# Fitting a nanobody to a cadherin domain of protocadherin gamma-C4

A leucine on a target loop lies among several side chains of the starting nanobody. It belongs to a cadherin domain of human protocadherin gamma-C4, and the site around it spans strands, loops and a short helix. Every structure and outcome here is an in silico prediction, not a measurement.

Target: QQSSYRISVLESAPAGMVLIQLNASDPDLGPSGNVTFYFSGHTPDRVRNLFSLHPTTGKLTLLGPLDFESENYYEFDVRARDGGSPAMEQHCSLRVDLLDVNDNAPYI

Starting nanobody: QVQLVESGGGLVQAGGSLRLSCAASGRTDSIEIMGWFRQAPGKERESVAAIVTYDGNTHYADSVKGRFTISRDNSKNTVYLQMNSLKPEDTAVYYCAALDDDYFDSGLGYQYWGQGTQVTVSS

A model of the two together, with the target as the first chain:
């Protein structure tokens, strides 16, 4: 069963920031347990080189600076596999939208 | 606790090469990402390169792509930055940094930092 995540990130986000944590309590990923997260095999190198996906915690971490003028979103698939016999595997789509730093209002 | 020690900095002529090393010690088994940053005088510290310890994926700043290579040794406790075709604008203090995700959720980025090593590229 497929699920999806969509997040917005300021282009000023620092390298090393955790953008989102996928986990077993998330209804889009199914039940908790021995779940391993990884990028789907056709994930572009650009995505693999900018984001890290931790296999057991499900944290998606930014590896380098974002540049809104170069890209204003990234879209890619991840997979979650349990430790069953046979192992069950699901995938989900992630979309990371970049926000321009100048979109912030000084009030409210 | 993790300690990071950089080495390999120095003075080099433009077009030359240097190799920086960063040795990690202490509780290193939960380090998931190691990276290099640099800070030139009067500028903000910037990301240079990163390597993910559990799958080997790498990241490079656009200004260094094709010239710098980050790598790890087989022990996985030392990372290197091979810097080729150096330019005067590469002059900076280079810092090693590490991200440990097992104990803290850090929205502020890397948790551990070395003391820095100076790289000076003369024209």
């Amino acid at each position: 069963q497929q699920s999806s995540y969509r997040i917005s990130v300021l282009e000023s986000a620092p390298a090393g920031m955790v953008l989102i944590q996928l986990n077993a309590s998330d209804p889009d990923l199914g039940p908790s347990g021995n779940v391993t997260f990884y990028f789907s095999g056709h994930t572009p190198d650009r995505v693999r080189n900018l984001f890290s996906l931790h296999p057991t915690t499900g944290k998606l971490t930014l590896l380098g600076p974002l540049d809104f003028e170069s890209e204003n979103y990234y879209e890619f698939d991840v997979r979650a596999r349990d430790g069953g016999s046979p192992a069950m595997e699901q995938h989900c789509s992630l979309r990371v939208d970049l926000l321009d730093v100048n979109d912030n209002a000084p009030y409210i | 606790q993790v300690q990071l020690v950089e080495s390999g900095g120095g003075l080099v002529q433009a077009g030359g090469s240097l190799r920086l090393s960063c040795a990690a010690s202490g509780r290193t088994d939960s380090i998931e990402i190691m990276g290099w940053f640099r800070q030139a005088p009067g500028k903000e510290r910037e990301s240079v390169a990163a390597i993910v310890t559990y799958d080997g994926n790498t990241h490079y700043a656009d200004s260094v792509k094709g010239r710098f290579t980050i790598s790890r040794d087989n022990s996985k406790n030392t990372v290197y930055l091979q810097m080729n075709s150096l330019k005067p604008e590469d002059t900076a203090v280079y810092y090693c940094a590490a991200l440990d995700d097992d104990y803290f959720d850090s929205g502020l980025g890397y948790q551990y930092w070395g003391q820095g090593t100076q790289v000076t590229v003369s024209s």

Numbering runs sequentially along each chain, with no antibody scheme. The leucine is target L63, contacted by binder I33 in CDR1 and by V52 and H59 in CDR2. Each design is compared with the parent sequence, the best one so far. Mutations are always in the binder.

## Y54N

Y54N is expected to hurt binding. In the parent sequence, this CDR2 tyrosine hydrogen-bonds to target S52 and lies against L53, H54 and P55. Asparagine can form hydrogen bonds but is shorter and has no ring, which may explain why the design lacks a reliable pose.

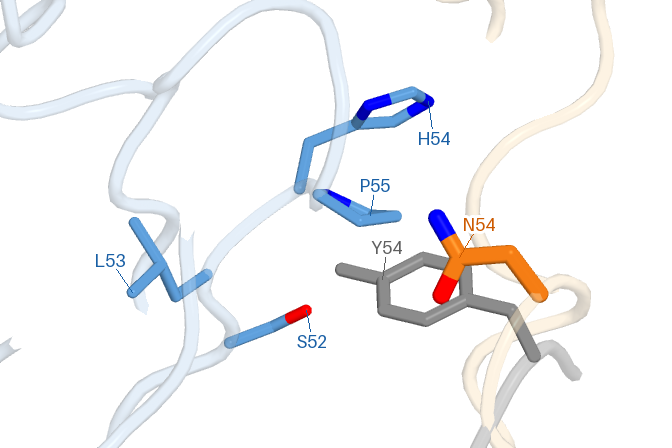
Y54N beside target S52, L53, H54 and P55, with the old side chain gray, the new one orange and the target's residues blue. Only one of the repeated predictions is pictured each time, with dashes for its possible hydrogen bonds; the text counts only contacts that most of the models share.

## Y54Q

With Y54Q, predicted affinity decreases. Glutamine reaches farther than asparagine, yet the binder's placement is again uncertain. Target H54 and P55 both offer rings, and a flexible amide probably covers them less well than a flat aromatic side chain.

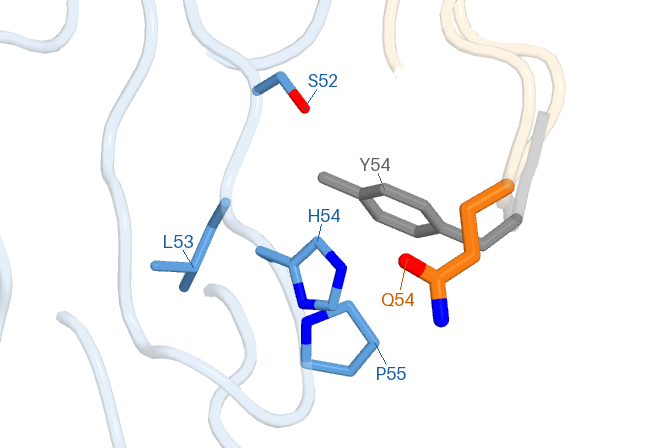
Y54Q with target S52, L53, H54 and P55.

## N57Q/S106N/G107F/G109Y

This design scores far below the parent sequence. Binder N57 in CDR2 only grazes target R48, while the CDR3 positions skim the stretch from target P14 to V18. No dependable pose emerges. Replacing small, flexible glycines with aromatics could crowd the target or reshape CDR3, but no single mutation can be blamed.

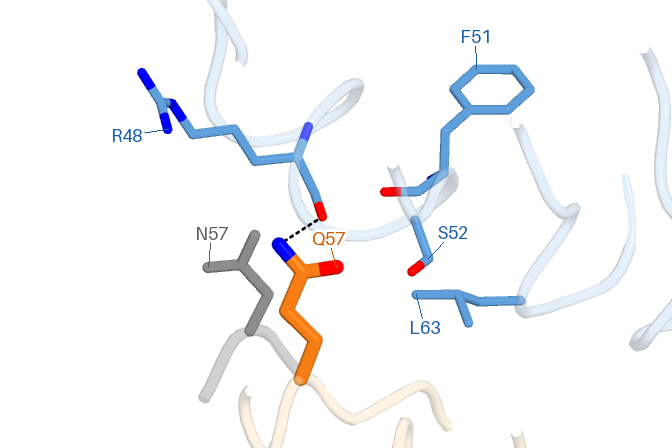
N57Q with target R48, F51, S52 and L63.

## E32D/T58N/L99P/Y110R

Together these mutations are expected to hurt. In the parent sequence, binder E32 rests on target H54 and Y110 on A15 and G16, while T58 and L99 make only glancing contact. The new design cannot be placed with confidence. Losing the tyrosine ring or restricting the CDR3 backbone with proline might each contribute.

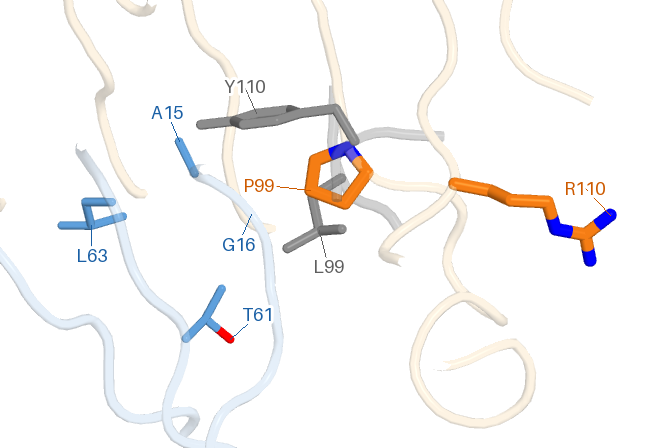
Y110R and L99P laid onto the earlier design's pose, with target A15, G16, T61 and L63.

## V52R/D101T/S106K/L108E

Predicted affinity decreases sharply with this combination. V52R puts a long, charged side chain where valine meets target L63, and D101T removes the acid that forms a salt bridge with target K59. The other mutations add charges at the fringe of the site. Without a trustworthy pose, these possible costs cannot be separated.

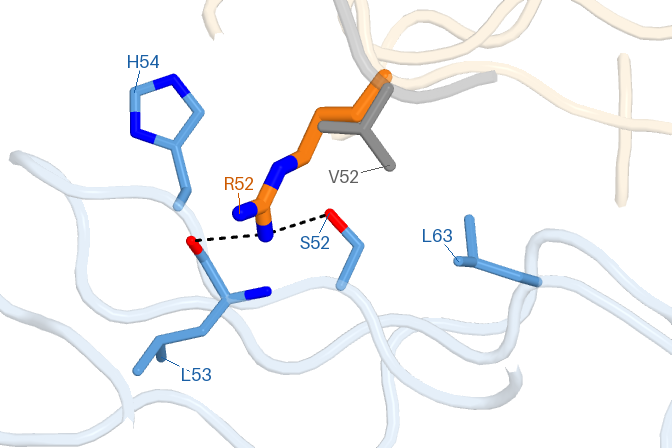
V52R with target S52, L53, H54 and L63.

## Y110N

Y110N scores far below the parent sequence, and its pose is unresolved. The CDR3 tyrosine normally lies over target A15 and G16. Residues this small leave the backbone accessible to a broad ring, and a short polar amide probably cannot provide the same cover.

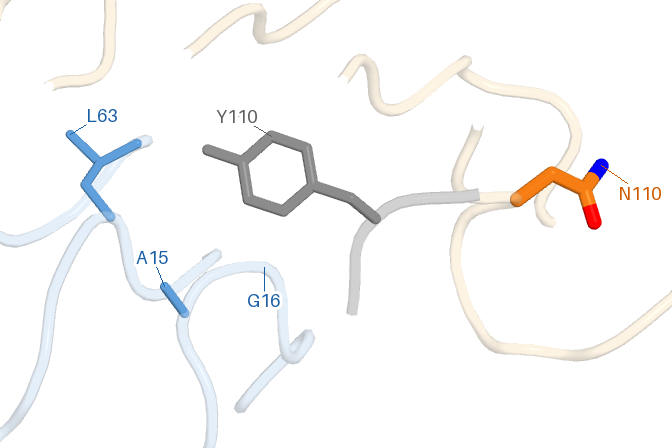
Y110N laid onto the earlier design's pose, with target A15, G16 and L63.

## Y110Q

Y110Q is expected to hurt considerably. The longer amide does not yield a convincing pose either, which suggests that target A15 and G16 call for more than reach and hydrogen-bonding ability.

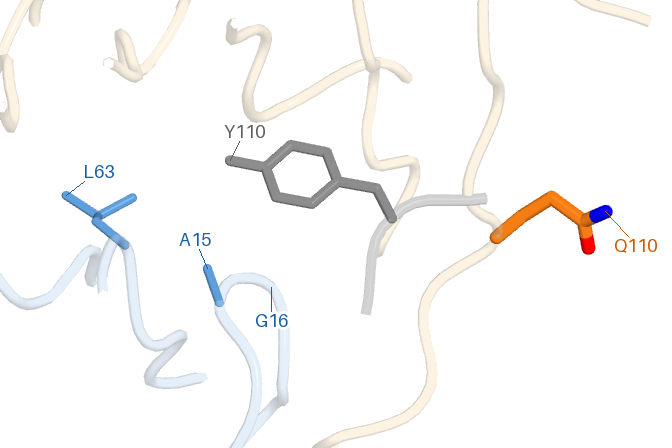
Y110Q laid onto the earlier design's pose, with target A15, G16 and L63.

## H59W

With H59W, predicted affinity increases. The CDR2 histidine hydrogen-bonds to the backbone of target N49 and contacts L63 and G64. Tryptophan gives up that bond but keeps both contacts and extends to P65. Elsewhere, binder D101 loses its salt bridge with target K59.

Wider coverage of this largely nonpolar loop seems to outweigh the polar losses. H59W is carried forward into the parent sequence.

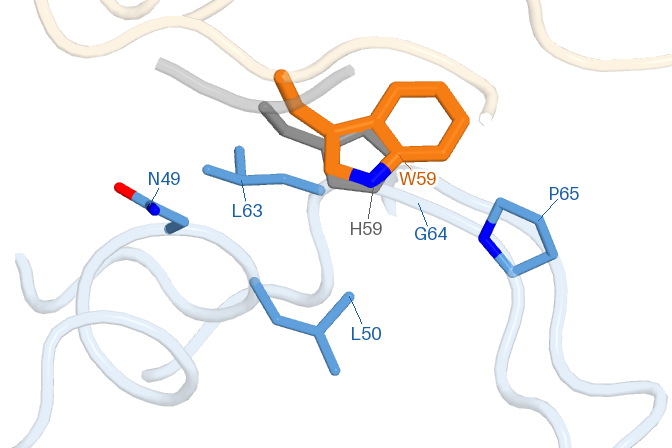
H59W with target N49, L50, L63, G64 and P65.

## Y54D

Y54D scores below the new parent sequence. Aspartate only brushes target H54 and P55, losing the tyrosine's close packing and its hydrogen bond to S52. Binder E32 also loses a hydrogen bond to target H54, while binder F104 gains contact with target K59. The decline for all three polar replacements points to the value of the ring.

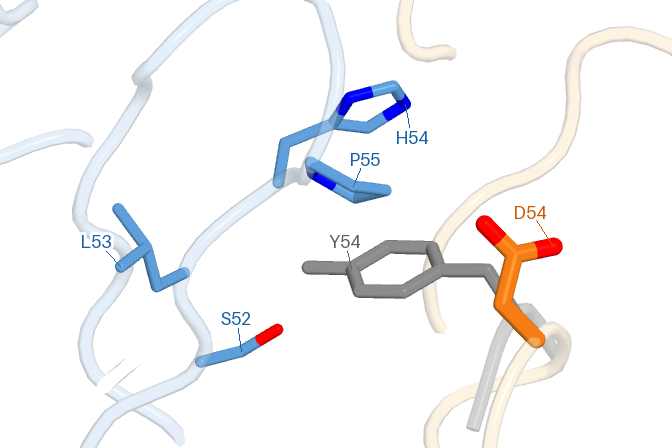
Y54D with target S52, L53, H54 and P55.

## D105R

D105R is expected to help. Neither aspartate nor arginine at this CDR3 position makes lasting contact with the target, although binder L99 now settles against target G16. Reversing the charge may alter the loop's shape or its electrostatics, but the contacts do not establish a cause. D105R joins H59W in the parent sequence.

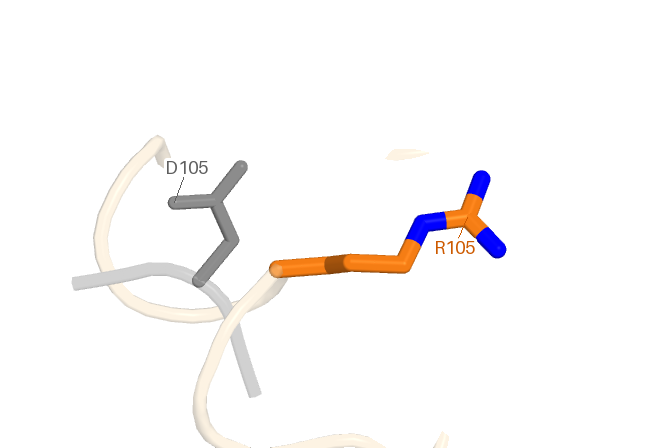
D105R, with no target residue close enough to be drawn.

## V52F

Predicted affinity decreases steeply with V52F. The CDR2 valine sits against target L63, and with phenylalanine the binder has no well-defined placement. Both side chains are hydrophobic, so size or shape is the likely problem. The space here may be too tight for a large side chain, which would also fit the earlier design containing V52R.

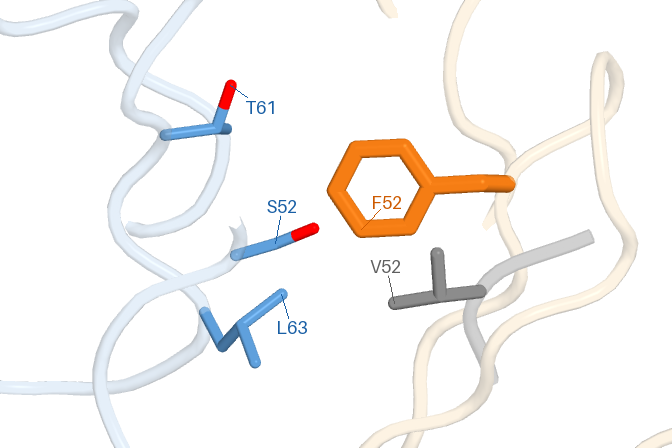
V52F with target S52, T61 and L63.

## Y110L

Y110L falls far below the parent sequence in predicted affinity and gives no credible pose. Leucine offers nonpolar surface, but it is branched and lacks tyrosine's flat face and hydroxyl. Taken with the amide replacements, this suggests that hydrophobicity alone is not enough over target A15 and G16.

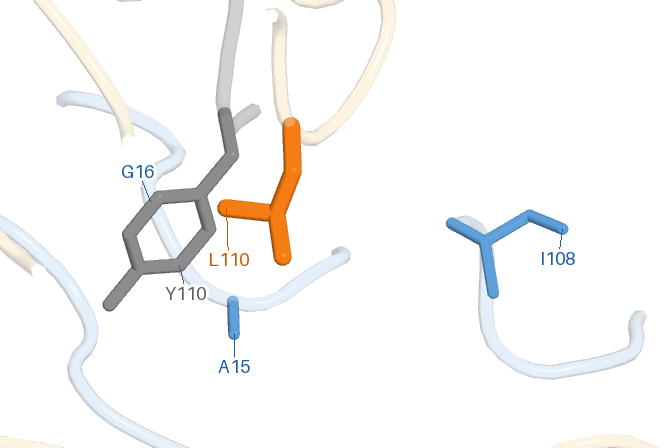
Y110L with target A15, G16 and I108.

## N57Q/L99I/Y103H/L108Q

This design scores above the parent sequence. By now, binder N57 hydrogen-bonds to the backbone of target R48. Glutamine keeps that bond, adds one to the backbone of F51 and packs against L63. In CDR3, I99 preserves the contact with target G16, H103 gives up the tyrosine's contact with target K59, and Q108 stays peripheral.

The longer reach of Q57 is a plausible source of the gain, but no design isolates it, and N57Q also appeared in a combination that fared much worse. All four mutations enter the parent sequence.

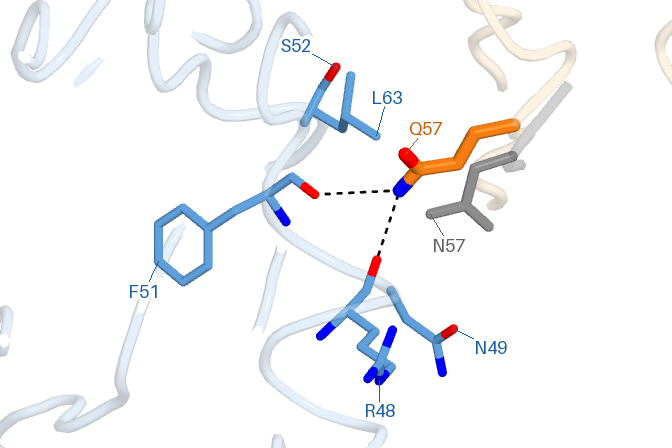
N57Q with target R48, N49, F51, S52 and L63.

## A50D

A50D is expected to hurt badly. This CDR2 alanine makes only faint contact with target L63, yet aspartate leaves the pose uncertain. A carboxylate beside leucine may be shielded from water without gaining a partner, or it may disturb the nanobody's own packing.

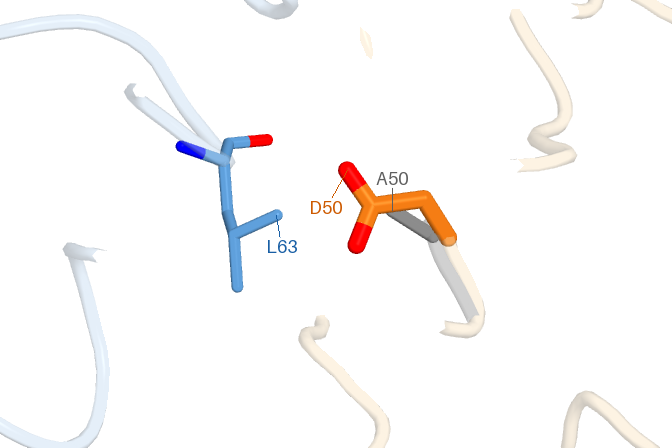
A50D laid onto the earlier design's pose, with target L63.

## A50D/I99G/S106G/G107P

Predicted affinity decreases greatly for this design, with no reliable pose. Besides placing an acid near target L63, it removes the binder side chain that meets target G16 and changes CDR3 flexibility at positions 106 and 107. A50D is very costly alone, so the effect of the other mutations is unclear.

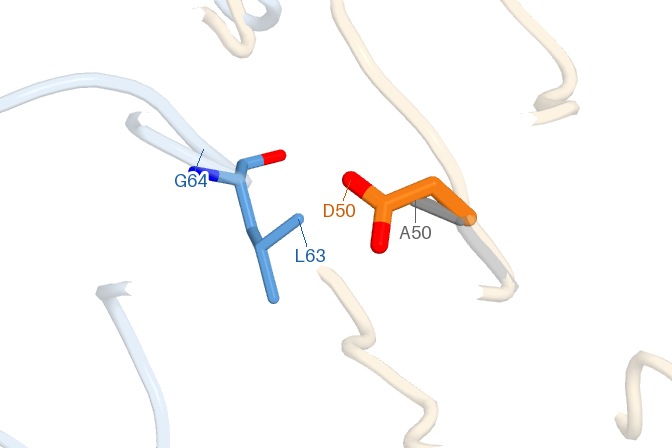
A50D laid onto the earlier design's pose, with target L63 and G64.

## Y54Q/D101T/G109N/Y110L

This combination scores far below the parent sequence and cannot be positioned with confidence. Binder D101 and G109 have only marginal contacts at this stage. The tyrosines, however, cover target H54 and P55 on one side and A15 and G16 on the other. Y54Q and Y110L each lowered predicted affinity alone, so they probably account for much of the loss.

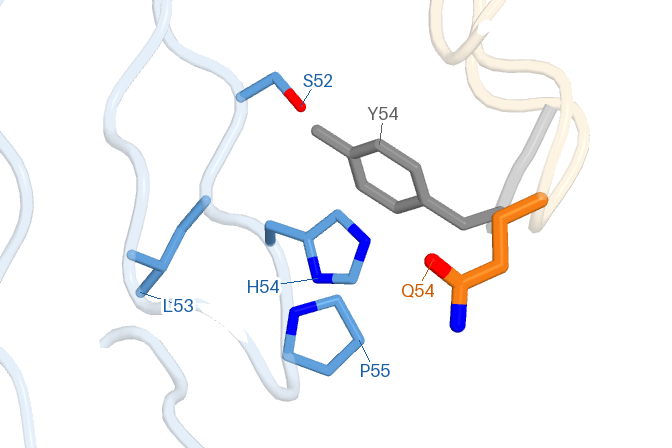
Y54Q laid onto the earlier design's pose, with target S52, L53, H54 and P55.

## The resulting nanobody

The best design overall is N57Q/H59W/L99I/Y103H/D105R/L108Q. It scores far above the starting nanobody in predicted binding, and its modelled interface is moderately confident.

Final sequence: QVQLVESGGGLVQAGGSLRLSCAASGRTDSIEIMGWFRQAPGKERESVAAIVTYDGQTWYADSVKGRFTISRDNSKNTVYLQMNSLKPEDTAVYYCAAIDDDHFRSGQGYQYWGQGTQVTVSS

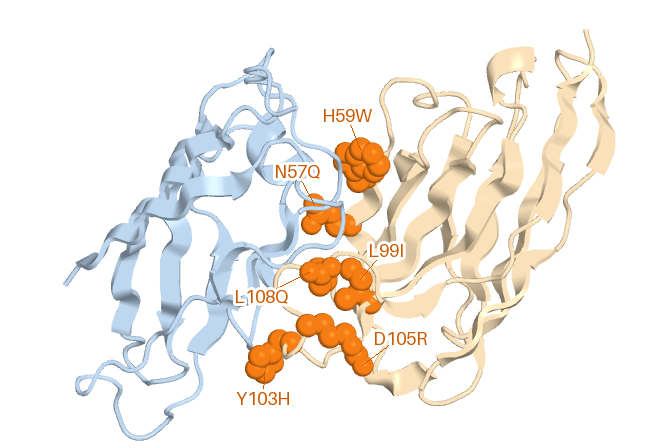
The whole final complex, with the target pale blue, the binder pale orange and the side chains that differ from the start as orange spheres.

## What this target wants from a binder

The predictions favor a close, mostly nonpolar fit around target L63. Binder I33 covers it along with T61, a compact V52 sits beside it, and the broad ring of W59 extends across G64 and P65. Q57 also touches the leucine while hydrogen-bonding to the backbone of target R48 and F51, although its individual benefit is unproven.

On either side, they favor tyrosines. Binder Y54 bonds to target S52 and lies against H54 and P55, while Y110 covers A15 and G16, with I99 also meeting G16. Binder E32 forms a salt bridge with target K59 in the final model, but the original bridge from D101 appears dispensable. Arginine is preferred to aspartate at binder position 105, for reasons the contacts leave open.

The predictions argue against replacing either tyrosine with the smaller, nonaromatic side chains tried here, against bulk at binder position 52, and against an acid at binder position 50. Designs that introduce proline or replace glycines in CDR3 also fare poorly, though those changes never appear alone.